The starting design was an 84-residue minibinder, modelled with its sheet and its single helix lying against a mostly helical face of a UPF0058 family protein from Natrialbaceae.

Target sequence: MKKQSLVYMHGLLVQIRNELRDCGDVPADAYGEYDERNVSPMSVHRRKGAHGEAIGLLGEGILRTIAHQRDENELEKRERPLPSRVDGWELPDQ

Starting binder sequence: DDDFLELRPAGAPDPAGAPSLRLELNGPPPDDPSYADFHLIFRDKDGEVTERIARLPLLDPDDPEEWFRQLRAEAREIVRELNQ

In silico complex, binder last:
């Protein structure tokens, strides 16, 4: 993969992470290894291998965050009573 | 010919039972550095797919803040679709 493409993907992934943090909970340590690498999309002087390693860590954190937030959304749906379909009438069996 | 990145949880033995995120750049970056196209494909644990295709500006080293703003706007749409 070209370095320019890695930098571009790295930038998009960072913004996805930032938005996920704003929208909901983030699992503990999802981004700790990424942060330790101290490589940002603007680290244009770093070699493409460093960007590739950072992208891998960031992507795993993003996947964990998406799964966590989707599980919370499913749990919230189960915990809320469904609105009555017609003001409390029981639904017929399909 | 296309550049892509595919991310999956570490140690997942069955791709059909694990979530994945794939990013593709559609073709090489343009000779004119105005934009790059990307294709985001998220597959959840149940095999349902969320796809998004967008055109975003390339990094302008003299104005990286505009690049980040446009990436963030796209990221908001992506996350909204992922959290449905």
């Amino acid at each position: 993969m070209k370095k320019q493409s890695l930098v571009y993907m790295h930038g998009l992934l960072v913004q996805i992470r930032n938005e996920l943090r704003d929208c909901g909970d983030v699992p503990a340590d999802a981004y700790g290894e990424y942060d330790e690498r101290n490589v940002s999309p603007m680290s244009v002087h770093r070699r493409k291998g460093a960007h590739g390693e950072a992208i891998g860590l960031l992507g795993e954190g993003i996947l964990r965050t998406i799964a966590h937030q989707r599980d919370e959304n499913e749990l919230e749906k189960r915990e809320r009573p469904l609105p009555s379909r017609v003001d409390g009438w029981e639904l017929p069996d399909q | 010919d296309d550049d892509f990145l595919e991310l999956r949880p570490a140690g997942a033995p069955d791709p059909a039972g694990a979530p994945s995120l794939r990013l593709e750049l559609n073709g090489p970056p343009p000779d004119d550095p105005s934009y790059a196209d990307f294709h985001l494909i998220f597959r959840d644990k149940d095999g349902e797919v969320t796809e998004r295709i967008a055109r975003l500006p390339l990094l302008d080293p003299d104005d990286p803040e505009e690049w980040f703003r446009q990436l963030r706007a796209e990221a908001r749409e992506i996350v909204r679709e992922l959290n449905q």

The binder's strands laid L5, L23, L25 and F38 over a hydrophobic stretch of the target that included Y8, M9, L12 and L13. Its helix ran from the target's M42 past Q15 and I16 to C23, with R72 and R76 forming salt bridges to the target's acidic residues. All structures and binding effects here were computed, and none was measured. Each mutant was built on the baseline, meaning the best design up to that point.

## Mutant 1: D44->T and L71->F

Taken together, D44->T and L71->F were a predicted setback. On the binder's third strand, D44 had formed a salt bridge with the target's R70, which neutral threonine only grazed. In the helix, F71 covered the same target residues as leucine: G11, L12 and Q15. The lost charge pair is a plausible cause, though the bulkier ring may also have mattered.

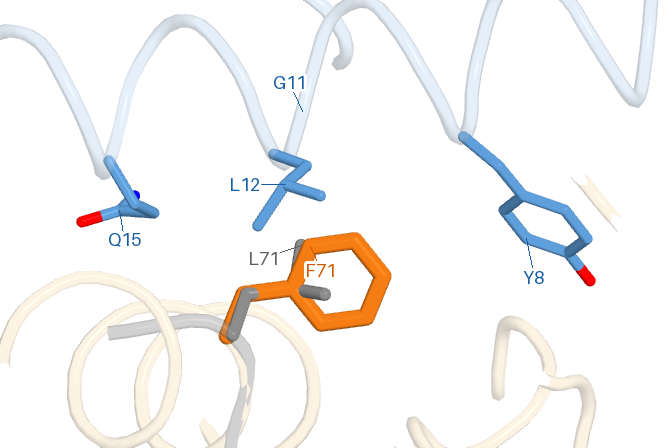
L71->F beside the target's Y8, G11, L12 and Q15, with the old side chain in gray, the new one in orange and target residues in blue. In every panel, a dashed line is a polar contact in that particular model; a bond that most other predictions lack is treated as absent in the text.

## Mutant 2: G17->D and I53->T

The G17->D and I53->T swaps were neutral for predicted binding. Neither position, one in a loop and one on the fourth strand, kept a steady contact with the target before or after. That probably explains why both could take a more polar side chain.

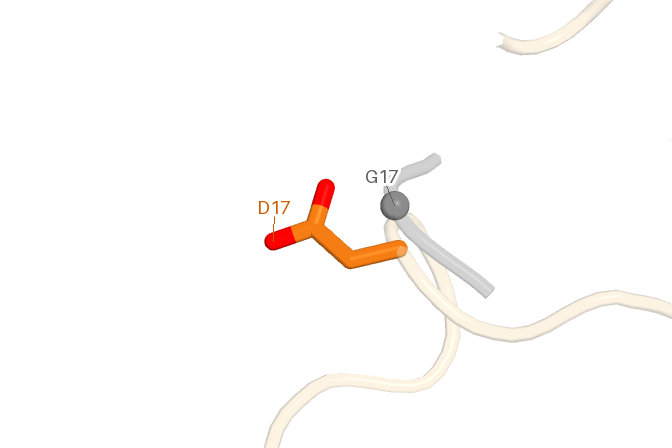
G17->D, with no target residue near enough to be drawn.

## Mutant 3: D3->G and F68->L

With D3->G and F68->L, the binder was likely on par with the baseline in the model. D3, on the first strand, had rested against the target's M1 and S5 and hydrogen-bonded to S5, while glycine merely brushed M9. In the helix, L68 gave up the phenylalanine's contact with the target's M42. These contacts apparently counted for little here.

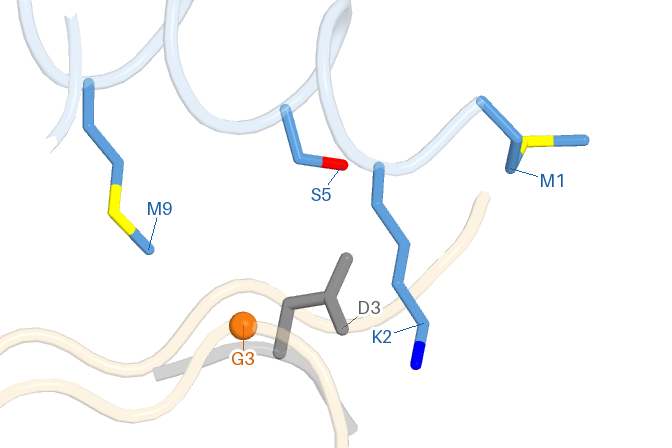
D3->G near the target's M1, K2, S5 and M9.

## Mutant 4: L56->Y and P64->M

The verdict on L56->Y and P64->M was a step back in predicted binding. Y56, in a loop, still met the target's Y8, and M64, early in the helix, still met the target's M42. Small shifts elsewhere offered no clear explanation for the drop.

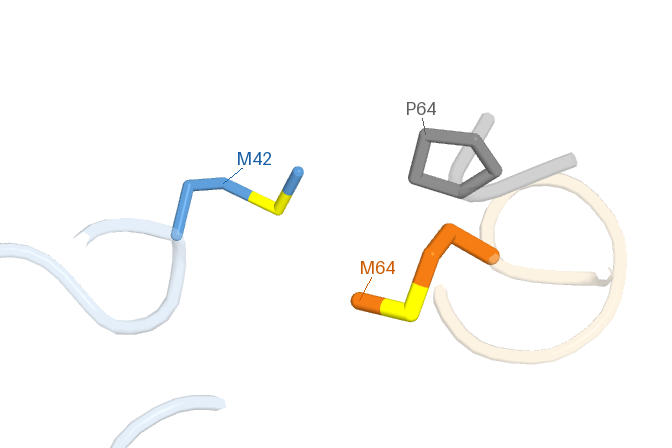
P64->M next to the target's M42.

## Mutant 5: L40->N, L58->I and W67->M

Swapping L40->N, L58->I and W67->M badly hurt predicted binding. The helix's W67 had spanned the target's Y8, G11 and P41, but methionine reached only Y8. N40 put a polar group on the third strand near the target's hydrophobic L12, while I58 kept its loop against Y8 and added a backbone hydrogen bond. The binder's R72 also lost its salt bridge to the target's D22. Losing the broad tryptophan ring is a reasonable suspect, but it was not tested alone.

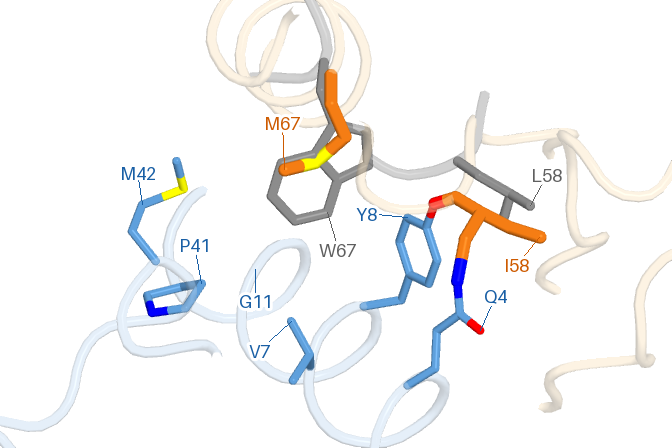
W67->M and L58->I among the target's Q4, V7, Y8, G11, P41 and M42.

## Mutant 6: A10->N and S20->V

A binder carrying A10->N and S20->V was expected to bind about as well as the baseline. N10 reached from its loop to hydrogen-bond with the target's E60, and V20, on the second strand, lost serine's faint touch on the target's L63. A hydrogen bond at the rim may gain little, since water can satisfy the same groups.

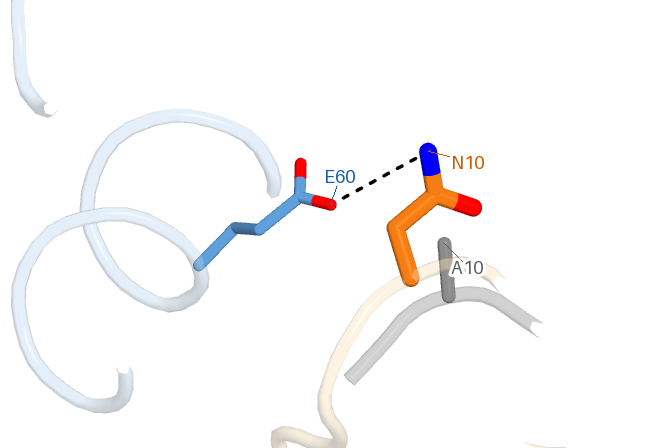
A10->N beside the target's E60.

## Mutant 7: L23->F and R72->K

For L23->F with R72->K, the prediction was a setback. On the second strand, F23 touched the target's M9 and L13 just as leucine had. K72 kept Q15 and the salt bridge to E19 on the target, but lost N18 and the bridge to D22. Either a crowded ring or the thinner polar network could have been responsible.

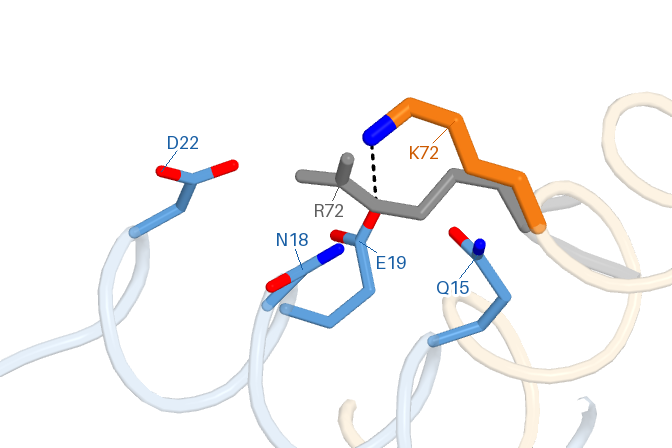
R72->K facing the target's Q15, N18, E19 and D22.

## Mutant 8: L23->R, L71->I and R76->M

The combination of L23->R, L71->I and R76->M sharply weakened predicted binding, and the model could no longer place the binder reliably. Arginine brought a charge to a position that had sat on the target's M9 and L13. Isoleucine put a branch near the helix backbone opposite the target's G11, and methionine could not replace R76's salt bridge to the target's E19. Burying a charge seems the most likely problem, though without a trustworthy structure that remains a guess.

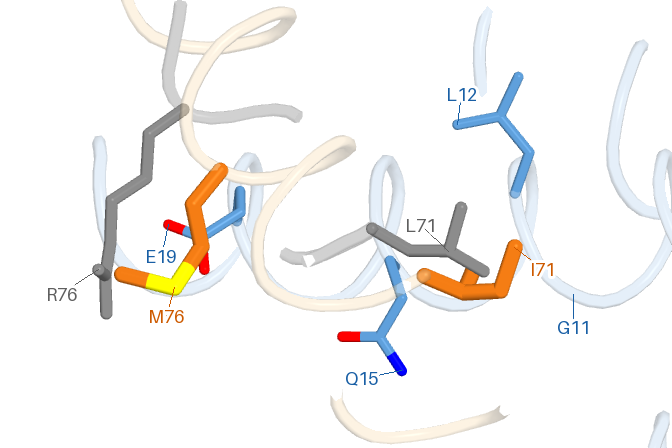
L71->I and R76->M with the target's G11, L12, Q15 and E19.

## Mutant 9: L5->D and P29->N

With L5->D and P29->N, the model indicated a far poorer binder. L5 had nestled against the target's M9 and I55, whereas aspartate only skimmed M1. The binder shifted on the target, and its D3 lost hold of M1 and S5. Position 29, in a loop, had no steady contact in either form, so the likelier cause was a carboxylate in a hydrophobic site.

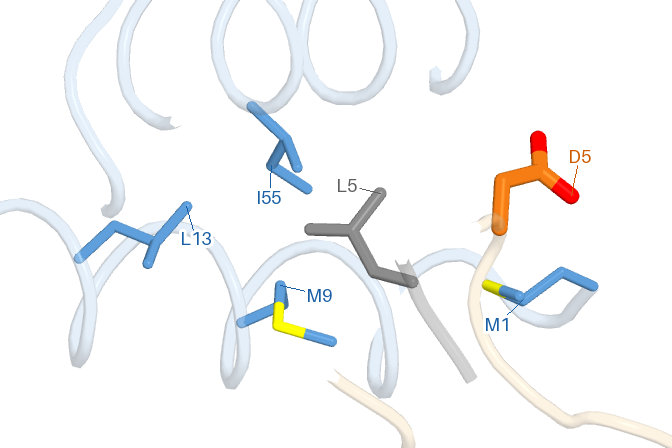
L5->D near the target's M1, M9, L13 and I55.

## Mutant 10: R72->Q and V79->I

The helix swaps R72->Q and V79->I amounted to a predicted loss. Q72 held on to the target's Q15 but, being uncharged, formed neither salt bridge. I79 kept the target's E19 and L20 and lost C23. Contacts changed along the helix too: F68 gained some, while I78 and L82 came away from the target's I16 and I66, respectively.

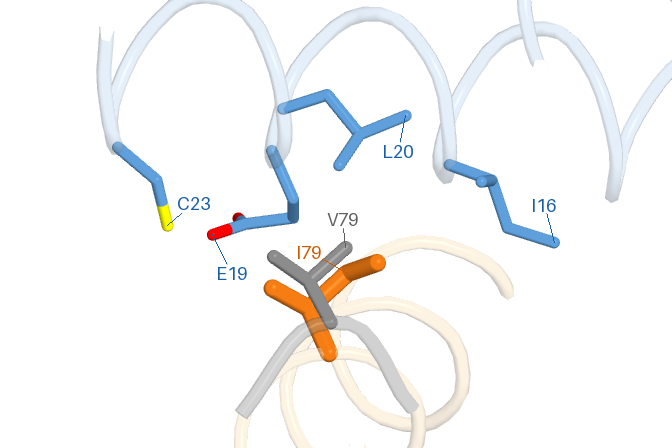
V79->I against the target's I16, E19, L20 and C23.

## Mutant 11: S20->N, L59->V and R72->Q

Making S20->N, L59->V and R72->Q left predicted binding about where it was. N20 stayed marginal, and V59, in a loop, traded the target's M42 for Q4 and Y8. Q72 again lost both salt bridges, so they appear dispensable, unless the other swaps compensated. That casts some suspicion on V79->I in the previous mutant.

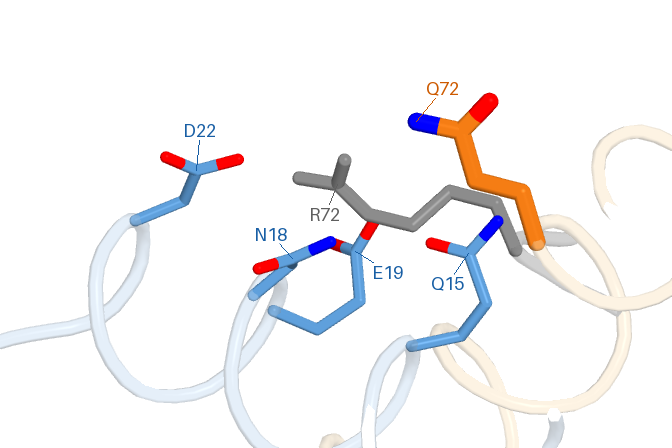
R72->Q opposite the target's Q15, N18, E19 and D22.

## Mutant 12: F42->Y and N83->L

F42->Y and N83->L gave what was likely a better binder, according to the model. On the third strand, Y42 kept the target's I66 and R70 and also reached L63. At the helix's end, L83 exchanged a hydrogen bond with the target's Q69 for packing against C23, retaining the backbone bond to N73. Broader nonpolar contact may explain the gain, though neither swap can be credited alone. Both went into the new baseline.

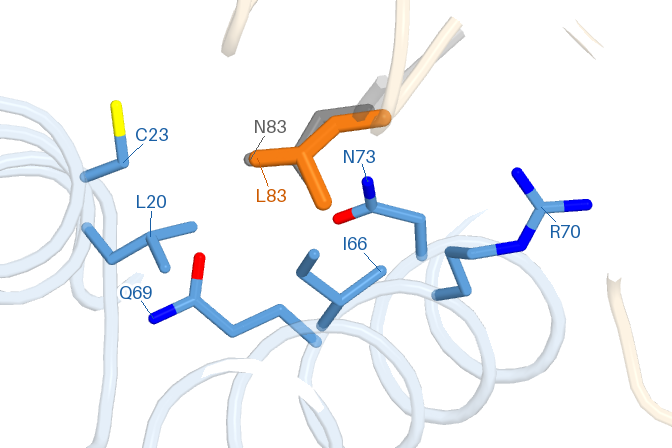
N83->L among the target's L20, C23, I66, Q69, R70 and N73.

## Mutant 13: P9->G and L58->V

The result for P9->G and L58->V was no real change in predicted binding. Both loop residues shrank, leaving G9 only just in reach of the target's L63 and V58 only just in reach of its Q4 and Y8. Neither original contact seems to have been essential.

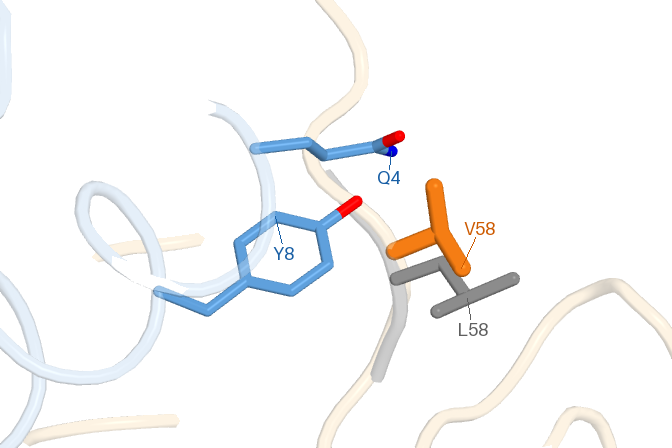
L58->V near the target's Q4 and Y8.

## Mutant 14: L5->F and F38->A

The L5->F and F38->A pair neither helped nor hurt predicted binding. F5 kept the target's M1 and I55 and traded M9 for G56, so this site seemed able to take a larger hydrophobic group. A38 lost most of the phenylalanine's hold on the target's M9 and L12. New contacts elsewhere, such as the binder's L71 with L12, may have offset that.

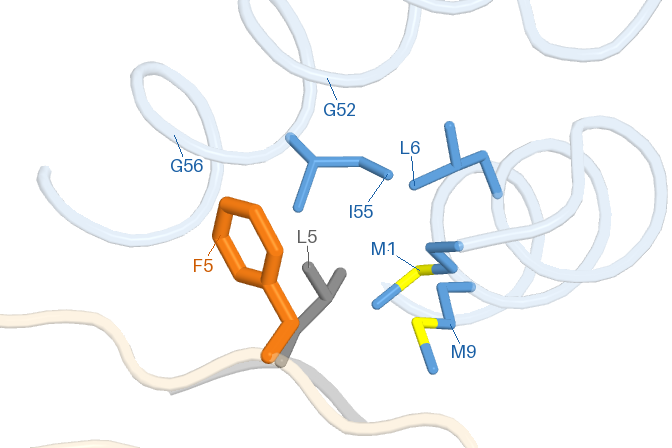
L5->F with the target's M1, L6, M9, G52, I55 and G56.

## Mutant 15: E24->K and L82->E

With E24->K and L82->E, the design was expected to bind less well than the baseline. Position 24, on the second strand, hardly met the target's M9 either way, and E82 kept the backbone hydrogen bond to the target's R70. The binder's R80 took over from R76 in pairing with the target's E19. A charge near the target's hydrophobic I66 may have been costly, but the contacts do not settle it.

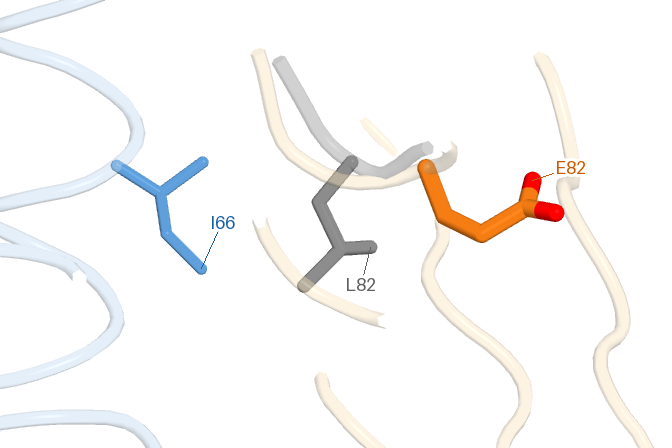
L82->E beside the target's I66.

## Mutant 16: A36->P and F38->M

Together, A36->P and F38->M were a predicted improvement. In this baseline A36 had no steady contact, but proline settled against the target's Y8 and may also have stiffened its loop. M38 kept the target's M9 and L12 with a more flexible side chain, and the binder's L56 replaced L58 against Y8. A snugger fit around that tyrosine is one plausible reading. Both swaps were carried forward.

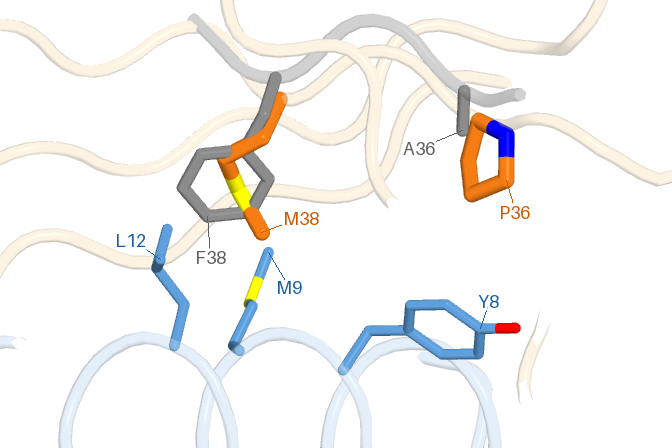
F38->M and A36->P by the target's Y8, M9 and L12.

## Mutant 17: F4->W, S20->T and L59->F

The F4->W, S20->T and L59->F swaps helped predicted binding. The strand residues W4 and T20 stayed as peripheral as their predecessors. F59 kept its packing and backbone hydrogen bond with the target's Y8 and extended to V7 and V44, while the binder's L25 and M38 also closed on Y8. The contacts point to the new ring at 59, although it was never isolated. All three swaps joined the baseline.

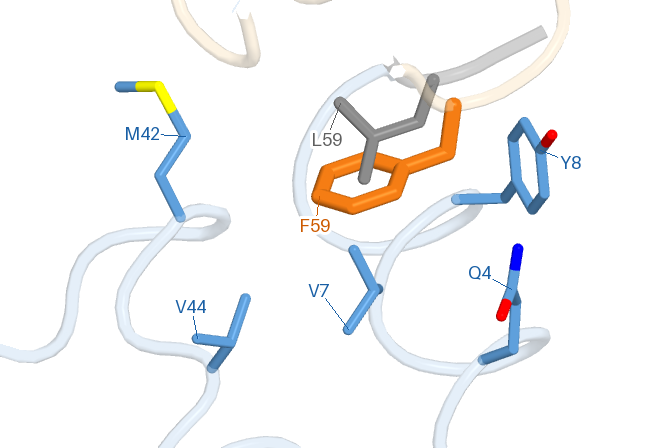
L59->F among the target's Q4, V7, Y8, M42 and V44.

## Mutant 18: L5->V, D37->P and L82->I

A binder with L5->V, D37->P and L82->I was predicted to roughly match the baseline. V5 retained only the target's M9, but the binder's L7 picked up I55. P37, on the third strand, made no steady contact, and I82 added packing on the target's I66. Positions 5 and 82 both stayed hydrophobic, which may be why they fared better than with acidic side chains.

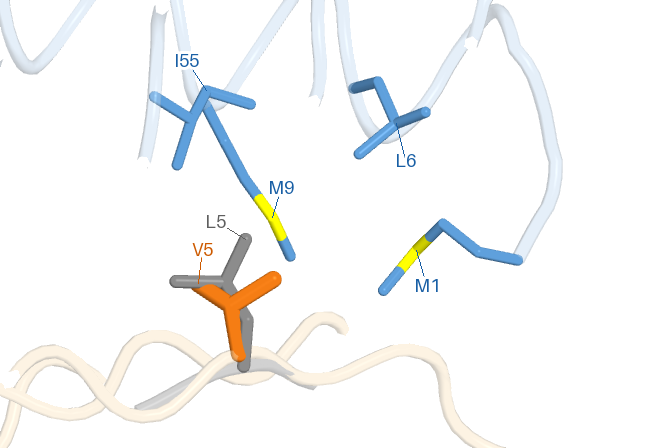
L5->V near the target's M1, L6, M9 and I55.

## The final design

The best design was mutant 17, carrying F4->W, S20->T, A36->P, F38->M, F42->Y, L59->F and N83->L. It was predicted to bind far better than the start, with a confidently modelled interface.

Final binder sequence: DDDWLELRPAGAPDPAGAPTLRLELNGPPPDDPSYPDMHLIYRDKDGEVTERIARLPLFDPDDPEEWFRQLRAEAREIVRELLQ

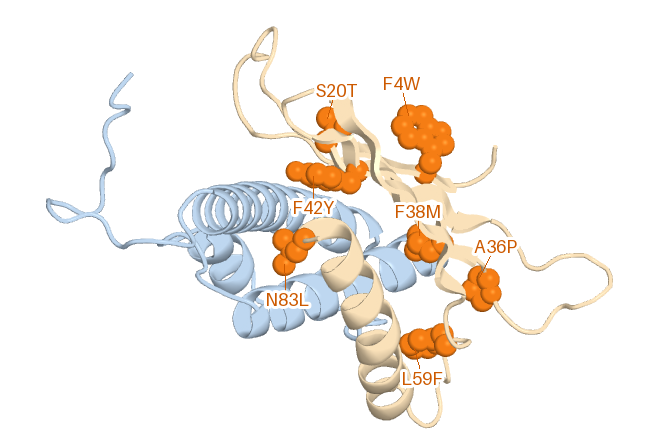
The whole final complex, with the target in pale blue, the binder in pale orange and side chains that differ from the start as orange spheres.

## What this target wants

The predictions favor broad hydrophobic coverage of the target's V7, Y8, M9 and L12. In the final binder, L25, P36, M38, L56, F59 and W67 surrounded Y8, with large aromatic rings favored at 59 and 67. Binder position 5 appears to need a nonpolar side chain, though its size can vary, and leucine remained the safest choice at 23 and 71.

At the other end, the model favors Y42 and L83 together, covering the target's L63, I66 and C23, with a hydrophobic residue at 82. The binder's D44 and R76 are worth keeping opposite the target's R70 and E19, while R72's salt bridges look more negotiable.

The main thing the predictions argue against is charge on the hydrophobic face, especially at binder positions 5 and 23 and possibly at 82. Shrinking W67 or making L40 polar also looks risky. Since every mutant combined swaps, these preferences for single positions remain inferences.